# Nanobody mutations at the surface of an S4 domain protein

Target, an RNA-binding S4 domain-containing protein from Gammaproteobacteria: MAESVRLDRWLWAARFFKTRRLAVDAIKGGKVDVDGVRAKPARAVRAGNRLLIRKGPQTFEVDVEGLAEQRGPAPQAEALYTETDASVRA

Starting nanobody (VHH): EVQLQESGGGLVQAGGSLRLSCAASGRTDSIALMGWFRQAPGKEREFVAEIIVRRGNTYYADSVKGRFTISRDNAKNTVYLQMNSLKPEDTAVYYCAAILRGGFIKYYWGQGTQVTVSS

Co-folded model of the target and the binder:
Amino acid sequence: MAESVRLDRWLWAARFFKTRRLAVDAIKGGKVDVDGVRAKPARAVRAGNRLLIRKGPQTFEVDVEGLAEQRGPAPQAEALYTETDASVRA
Amino acid sequence: EVQLQESGGGLVQAGGSLRLSCAASGRTDSIALMGWFRQAPGKEREFVAEIIVRRGNTYYADSVKGRFTISRDNAKNTVYLQMNSLKPEDTAVYYCAAILRGGFIKYYWGQGTQVTVSS
Repeated sequence: MAESVRLDRWLWAARFFKTRRLAVDAIKGGKVDVDGVRAKPARAVRAGNRLLIRKGPQTFEVDVEGLAEQRGPAPQAEALYTETDASVRA
Repeated sequence: EVQLQESGGGLVQAGGSLRLSCAASGRTDSIALMGWFRQAPGKEREFVAEIIVRRGNTYYADSVKGRFTISRDNAKNTVYLQMNSLKPEDTAVYYCAAILRGGFIKYYWGQGTQVTVSS
């Protein structure tokens, strides 16, 4: 089994949300899909998953590149994902 | 696994310049970021600069902004640190660092190269 992290923790570690509670709220609000499926906060995230993250007026589509259980500095957070070409254009 | 080899350290007078190199080998196609840290005697290892491999975004410690430039040669899997306007406070062992994709974030470290800036 590949290593995994809870979606809510991953979103916080990747700096999409300032706190885990905000990440949980966004997921419960239907703002986050994993591989095209509406997710729950405990959804396991692995490298290779594609996330769609709706944050206010913006939508991010990212491929998961790495995992972290803790929120580090911005360069480490940016190493966790790659934003897709479609997301960057939007 | 990735191996990192630094070079280019040495003794330089204040106001001078040095260019450090770090060559990566092994699983180089999996590198997500590369960068530089330094450790002066009696101090903790501190962040200097990092570059995100895919996007090319760069990050610098405030103490080196405007003086140091990180860059990468994609063809050679090599990262460079151009250090200009060197000060005695820049004296340290400089370590190359890398993070690989695919699993939990973990720094891989080089052996370090000594930079000494004399007054």

The site ran along the target's acidic E65–E69 loop, the P75–L80 helix and the strand after it. The nanobody's CDR3 started out against the loop, and CDR2 mostly against the helix. Numbering is sequential along each chain, not Kabat or IMGT.

Nothing was measured in an experiment: both structures and binding effects are computational predictions. Each variant was compared with its parent sequence, the best design up to that point.

## Around the target helix

I52K changed a CDR2 isoleucine that packed against target P75. The variant seemed, in the prediction, to bind more strongly, and it became the parent sequence. K52 hydrogen bonded to the backbone of target E78 and Y81, while binder L33 and I105 picked up target A79. Lysine's long reach and terminal amine probably suited the carbonyls at the end of the helix.

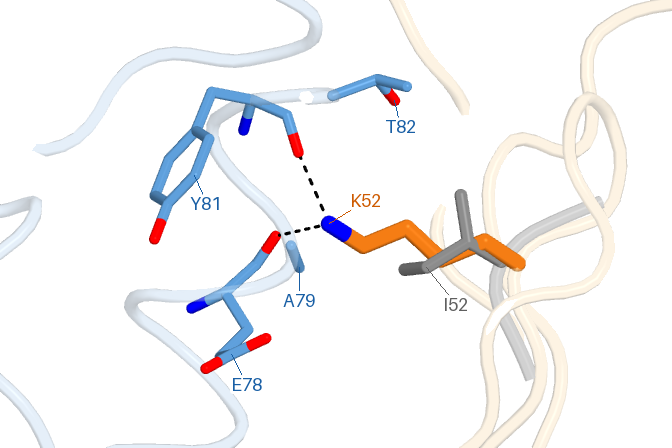
I52K beside target E78, A79, Y81 and T82, with the old side chain in gray, the new one in orange and target residues in blue. Here and below, any dashes link polar atoms that lie close in one sampled model; the text goes by what most predictions agree on, which may be fewer bonds.

L33P and G102V came together. L33 in CDR1 rested on target A79, and G102 in CDR3 made a backbone hydrogen bond with target E65. The variant was predicted to be a much weaker binder, with no reliable docking. Proline or valine could each have strained its loop.

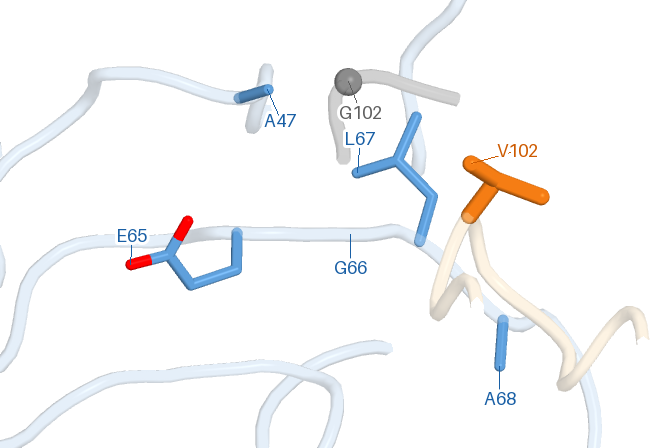
G102V overlaid on the parent's pose, near target A47 and E65–A68.

Y59R replaced a CDR2 tyrosine that had no stable target contact in this parent. Predicted affinity decreased. R59 packed and formed a salt bridge with target E78, but binder R54 lost its bridge to target E65, so the exchange may have been unfavorable overall.

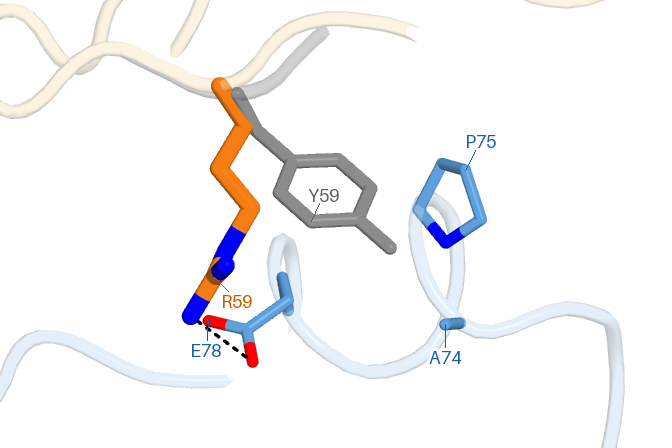
Y59R with target A74, P75 and E78.

## The arginines near target E65

R101I removed a CDR3 arginine that formed a salt bridge with target E65. As a result, much of the predicted affinity was lost. No dependable pose emerged, plausibly because isoleucine cannot pair with a carboxylate.

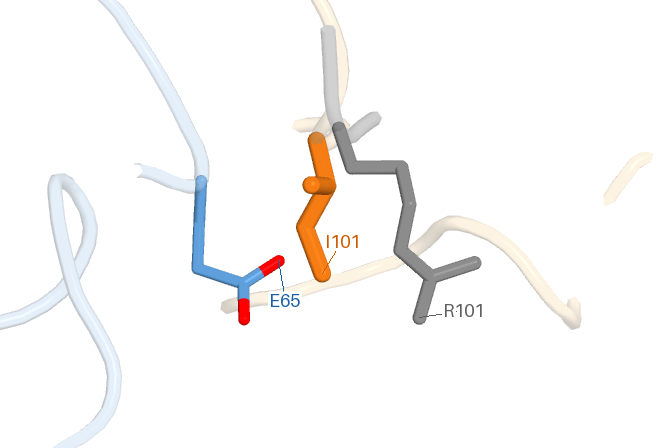
R101I with target E65.

R54L and R101G together replaced two arginines that both bridged to target E65. Basically, this pushed predicted binding downward. Both new residues only grazed E65, and binder I105 traded target A79 for G66. The lost charge pairing was the likely cost, though the contacts did not explain why this was milder than R101I.

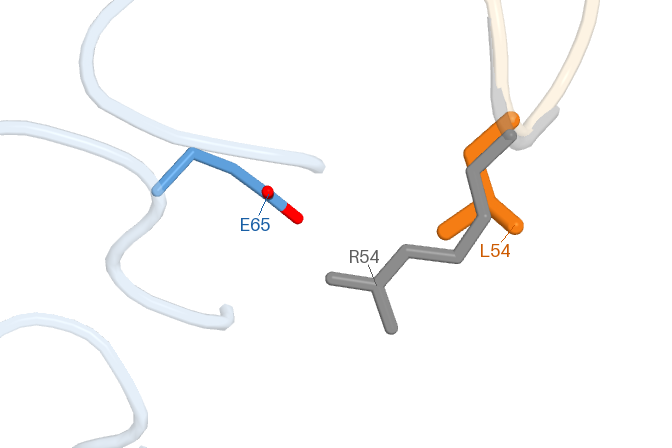
R54L with target E65.

## CDR1 and neighboring CDR2

D29F altered a CDR1 aspartate with no lasting target contact. Computed affinity stayed about level, and the parent sequence was kept. F29 found no steady partner either, suggesting that this position lay outside the interface.

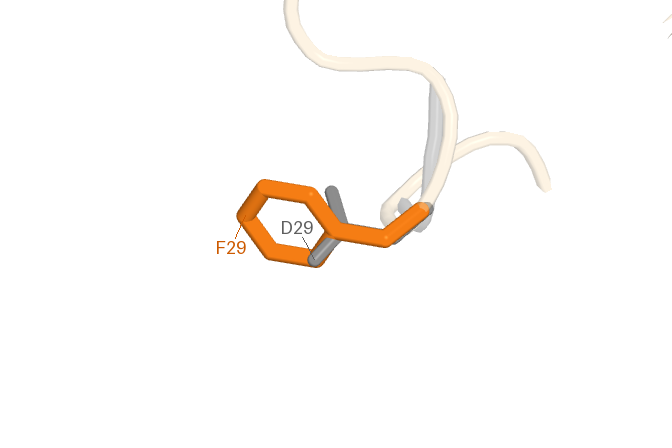
D29F, with no target residue close enough to draw.

L33A shortened the leucine that rested on target A79. This variant appeared to bind more strongly in the model and became the parent sequence. A33 had no steady contact, but binder A32 now packed on target E65 and binder K52 on target T82. Removing bulk may have let the surfaces settle differently, even though binder R55 came close to the like-charged target R50.

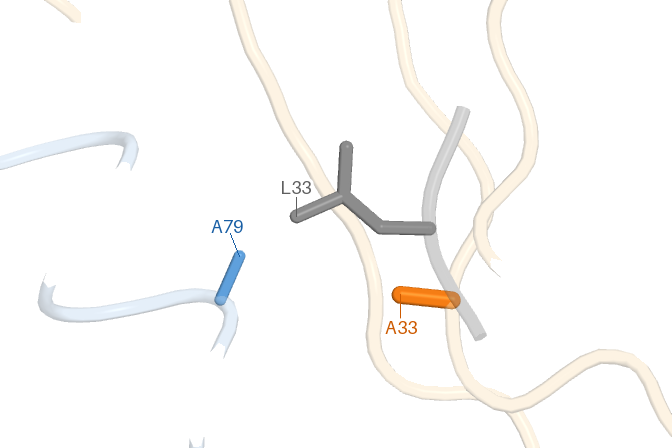
L33A with target A79.

R54P changed an arginine that by now had no consistent target contact. The variant was the weaker predicted binder by a wide margin. P54 made no steady contact either, and the new A32 and K52 packing disappeared, with K52 leaning on target E78 instead. Proline probably distorted the CDR2 backbone.

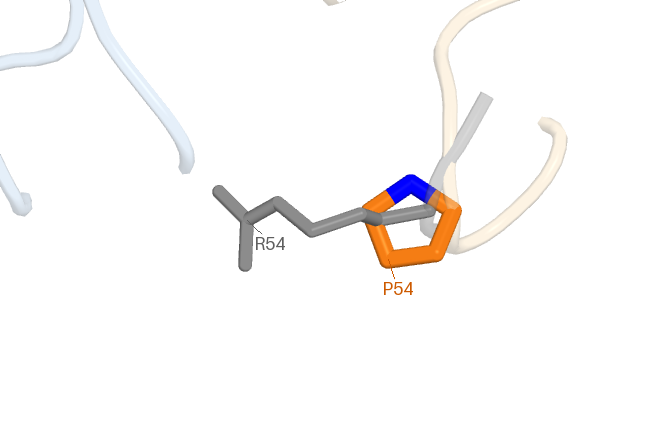
R54P with the parent overlaid on the new pose and no target residue near enough to draw.

## CDR3 at the acidic loop, CDR2 at the helix

R54L was next paired with R101H. R54 had no steady partner, whereas R101 packed against target E65 and formed a salt bridge with it. Expected affinity fell sharply, and the complex could not be modelled confidently. Histidine is shorter and mostly uncharged, so losing the bridge was a plausible cause, though R54L may have contributed.

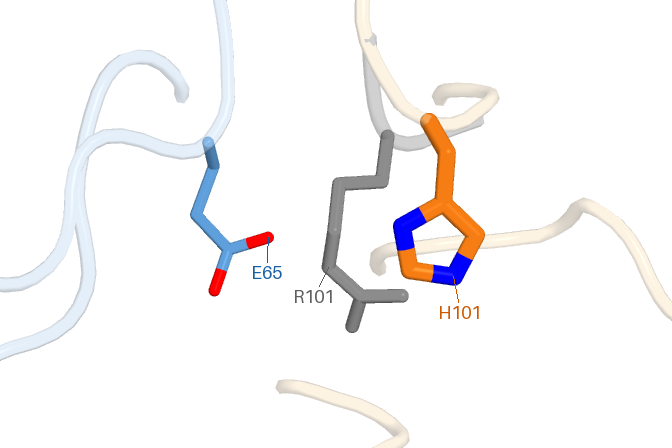
R101H with target E65.

F104D replaced a CDR3 phenylalanine that packed against target E3, V5, L67, A68 and E69, with a backbone hydrogen bond to E3. The mutation cost a great deal of predicted affinity and left no trustworthy pose. Aspartate likely gave up nonpolar packing while placing negative charge near two glutamates.

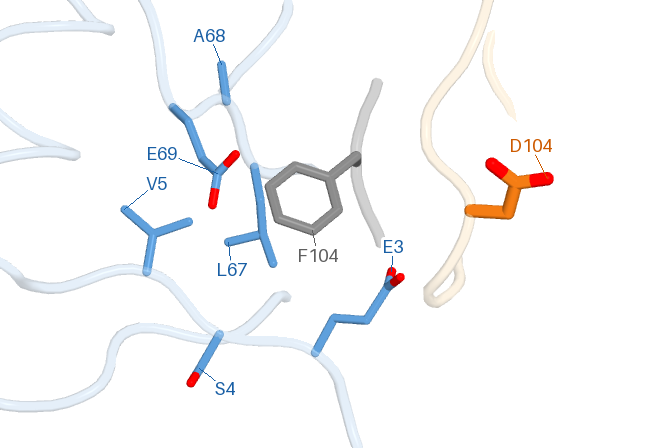
F104D overlaid on the parent's pose, with target E3–V5 and L67–E69.

Y59R was tried again, now in a parent carrying L33A, where Y59 packed on target E78. This time it pushed predicted binding upward and was carried forward. R59 kept that packing and added a salt bridge to E78 and a hydrogen bond to the backbone of target P75. Context probably explained the reversal: this parent had no bridge from binder R54 to lose, and the earlier R59 had lacked the P75 bond.

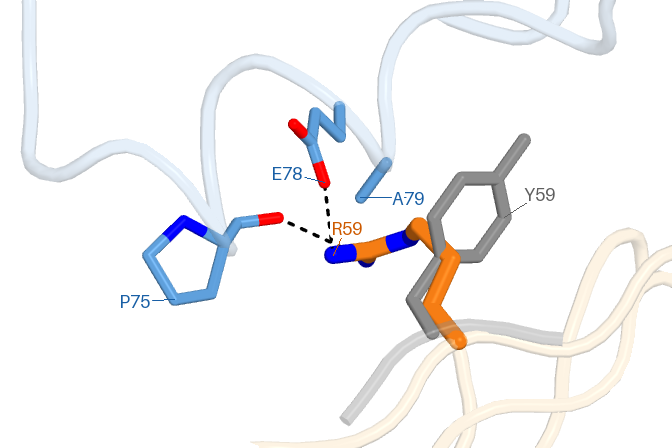
Y59R with target P75, E78 and A79.

G103R and I105L changed two CDR3 residues that each made backbone hydrogen bonds with target L67; I105 also packed on target A79 and L80. Relative to the parent sequence, modelled affinity dropped steeply, and no convincing pose was found. A long arginine or a differently branched leucine might have disturbed the backbone pairing, but their effects could not be separated.

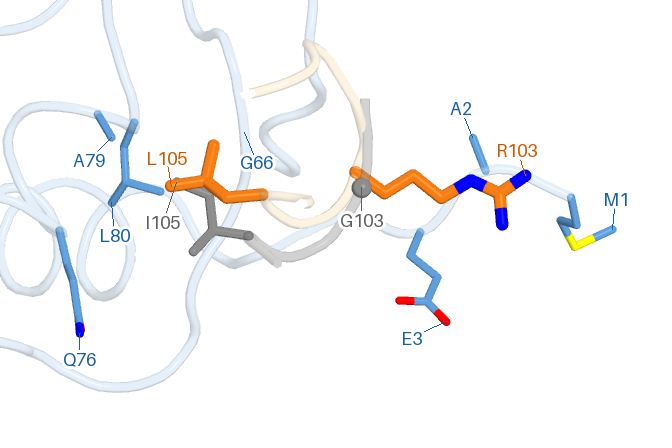
G103R and I105L with target M1–E3, G66, Q76, A79 and L80.

## The Y81–D85 stretch and the L67 backbone

K52I put isoleucine back in place of the lysine that bonded to the backbone of target E78 and Y81 and packed on T82. The variant was predicted to bind far less strongly. I52 only brushed the target, and binder N57 lost its hydrogen bond to target E83, although binder R55 gained one there. This reversion supported the idea that the lysine amine anchored CDR2.

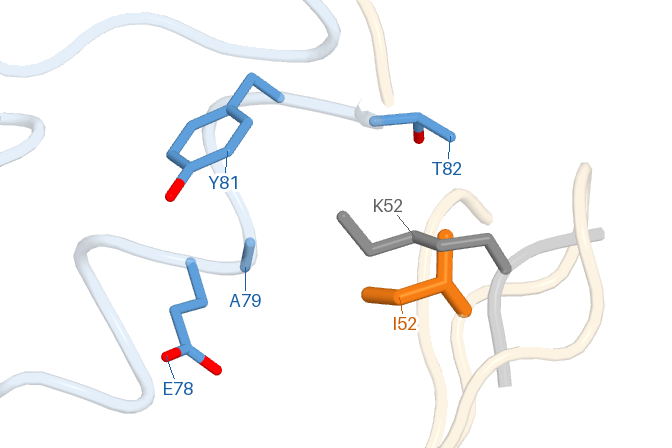
K52I with target E78, A79, Y81 and T82.

N57S shortened the CDR2 asparagine that hydrogen bonded to the backbone of target E83. It came out as a much weaker binder in the prediction. S57 just skimmed target T82, and was presumably too short to reach the E83 backbone.

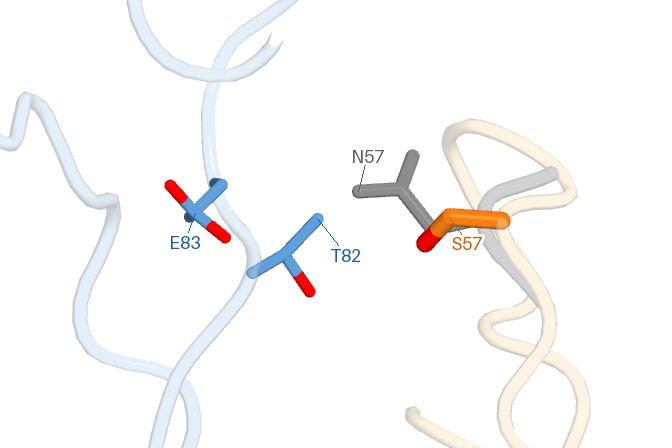
N57S with target T82 and E83.

R55K came with G103L. R55 packed on target T82 and T84, bridged to D85 and lay near R50, while G103 paired with the backbone of target L67. Predicted affinity decreased greatly, without a credible pose. Lysine keeps the charge but lacks arginine's broad hydrogen-bonding group, and leucine may have crowded CDR3; either could have been responsible.

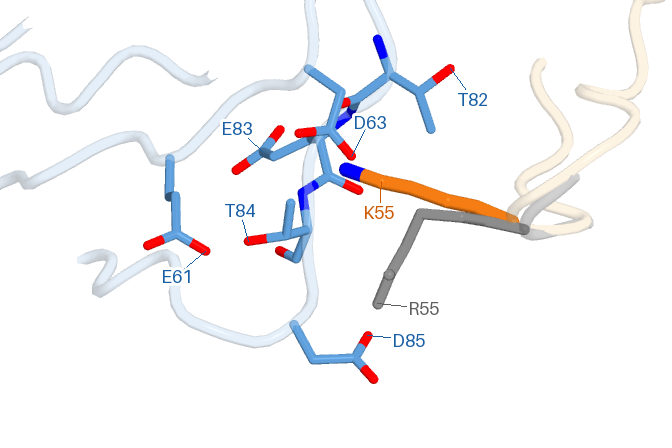
R55K overlaid on the parent's pose, with target E61, D63 and T82–D85.

G103V and F104L changed the glycine paired with target L67 and the phenylalanine lying across target E3, V5 and L67–E69. Together they produced a gain in predicted affinity and were kept. V103 retained the backbone bond, so glycine was not required for it. L104 still covered L67–E69 and touched target A2 instead of E3 and V5, while binder E50 and K52 gained packing on target A79. The pair may have seated the nanobody more snugly, though neither mutation was tested alone.

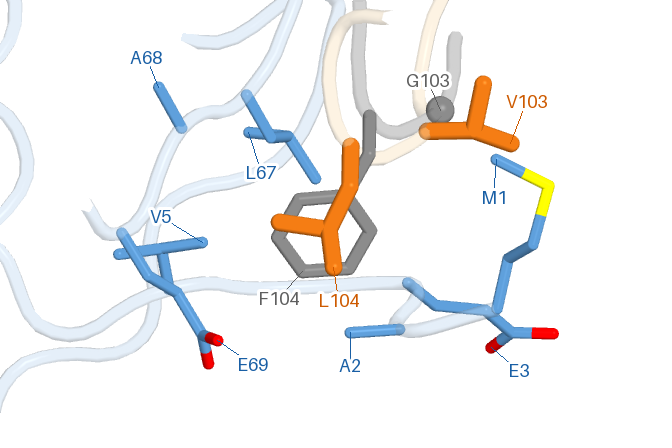
G103V and F104L with target M1–E3, V5 and L67–E69.

## The whole interface

The best design carried L33A, I52K, Y59R, G103V and F104L. It had a confidently modelled interface and was predicted to bind far better than the starting nanobody.

Final sequence: EVQLQESGGGLVQAGGSLRLSCAASGRTDSIAAMGWFRQAPGKEREFVAEIKVRRGNTRYADSVKGRFTISRDNAKNTVYLQMNSLKPEDTAVYYCAAILRGVLIKYYWGQGTQVTVSS

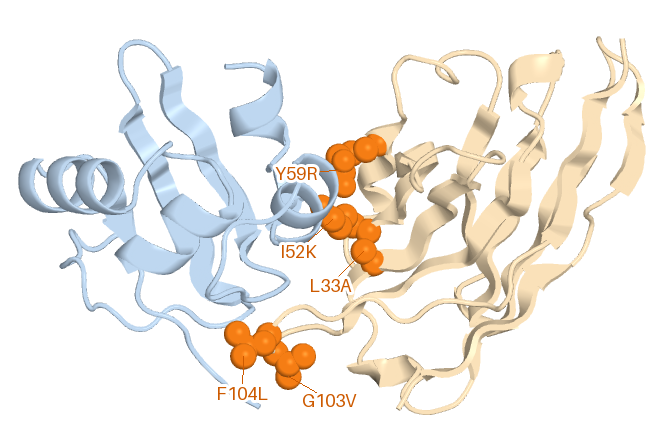
The final complex, with the target in pale blue, the binder in pale orange and the mutated side chains as orange spheres.

The predictions favored two main grips on this target. In CDR3, binder residues 102, 103 and 105 paired with the backbone of target E65 and L67. Around them were an arginine at 101 for target E65, a nonpolar side chain at 104 over target L67–E69, and isoleucine at 105 against the helix. Valine at 103 worked alongside leucine at 104.

In CDR2, the predictions favored polar side chains with enough reach: lysine at 52 for the backbone of target E78 and Y81, and asparagine at 57 for that of E83. Arginine at 59 suited target E78 once binder position 33 was alanine, and the arginine at 55 stayed paired with target D85.

They disfavored proline at binder position 54, acid at 104, isoleucine at 52, serine at 57 and every variant that removed R101. Proline at 33, valine at 102, lysine at 55, arginine or leucine at 103, and leucine at 105 also call for caution, though each was seen only in a double mutant.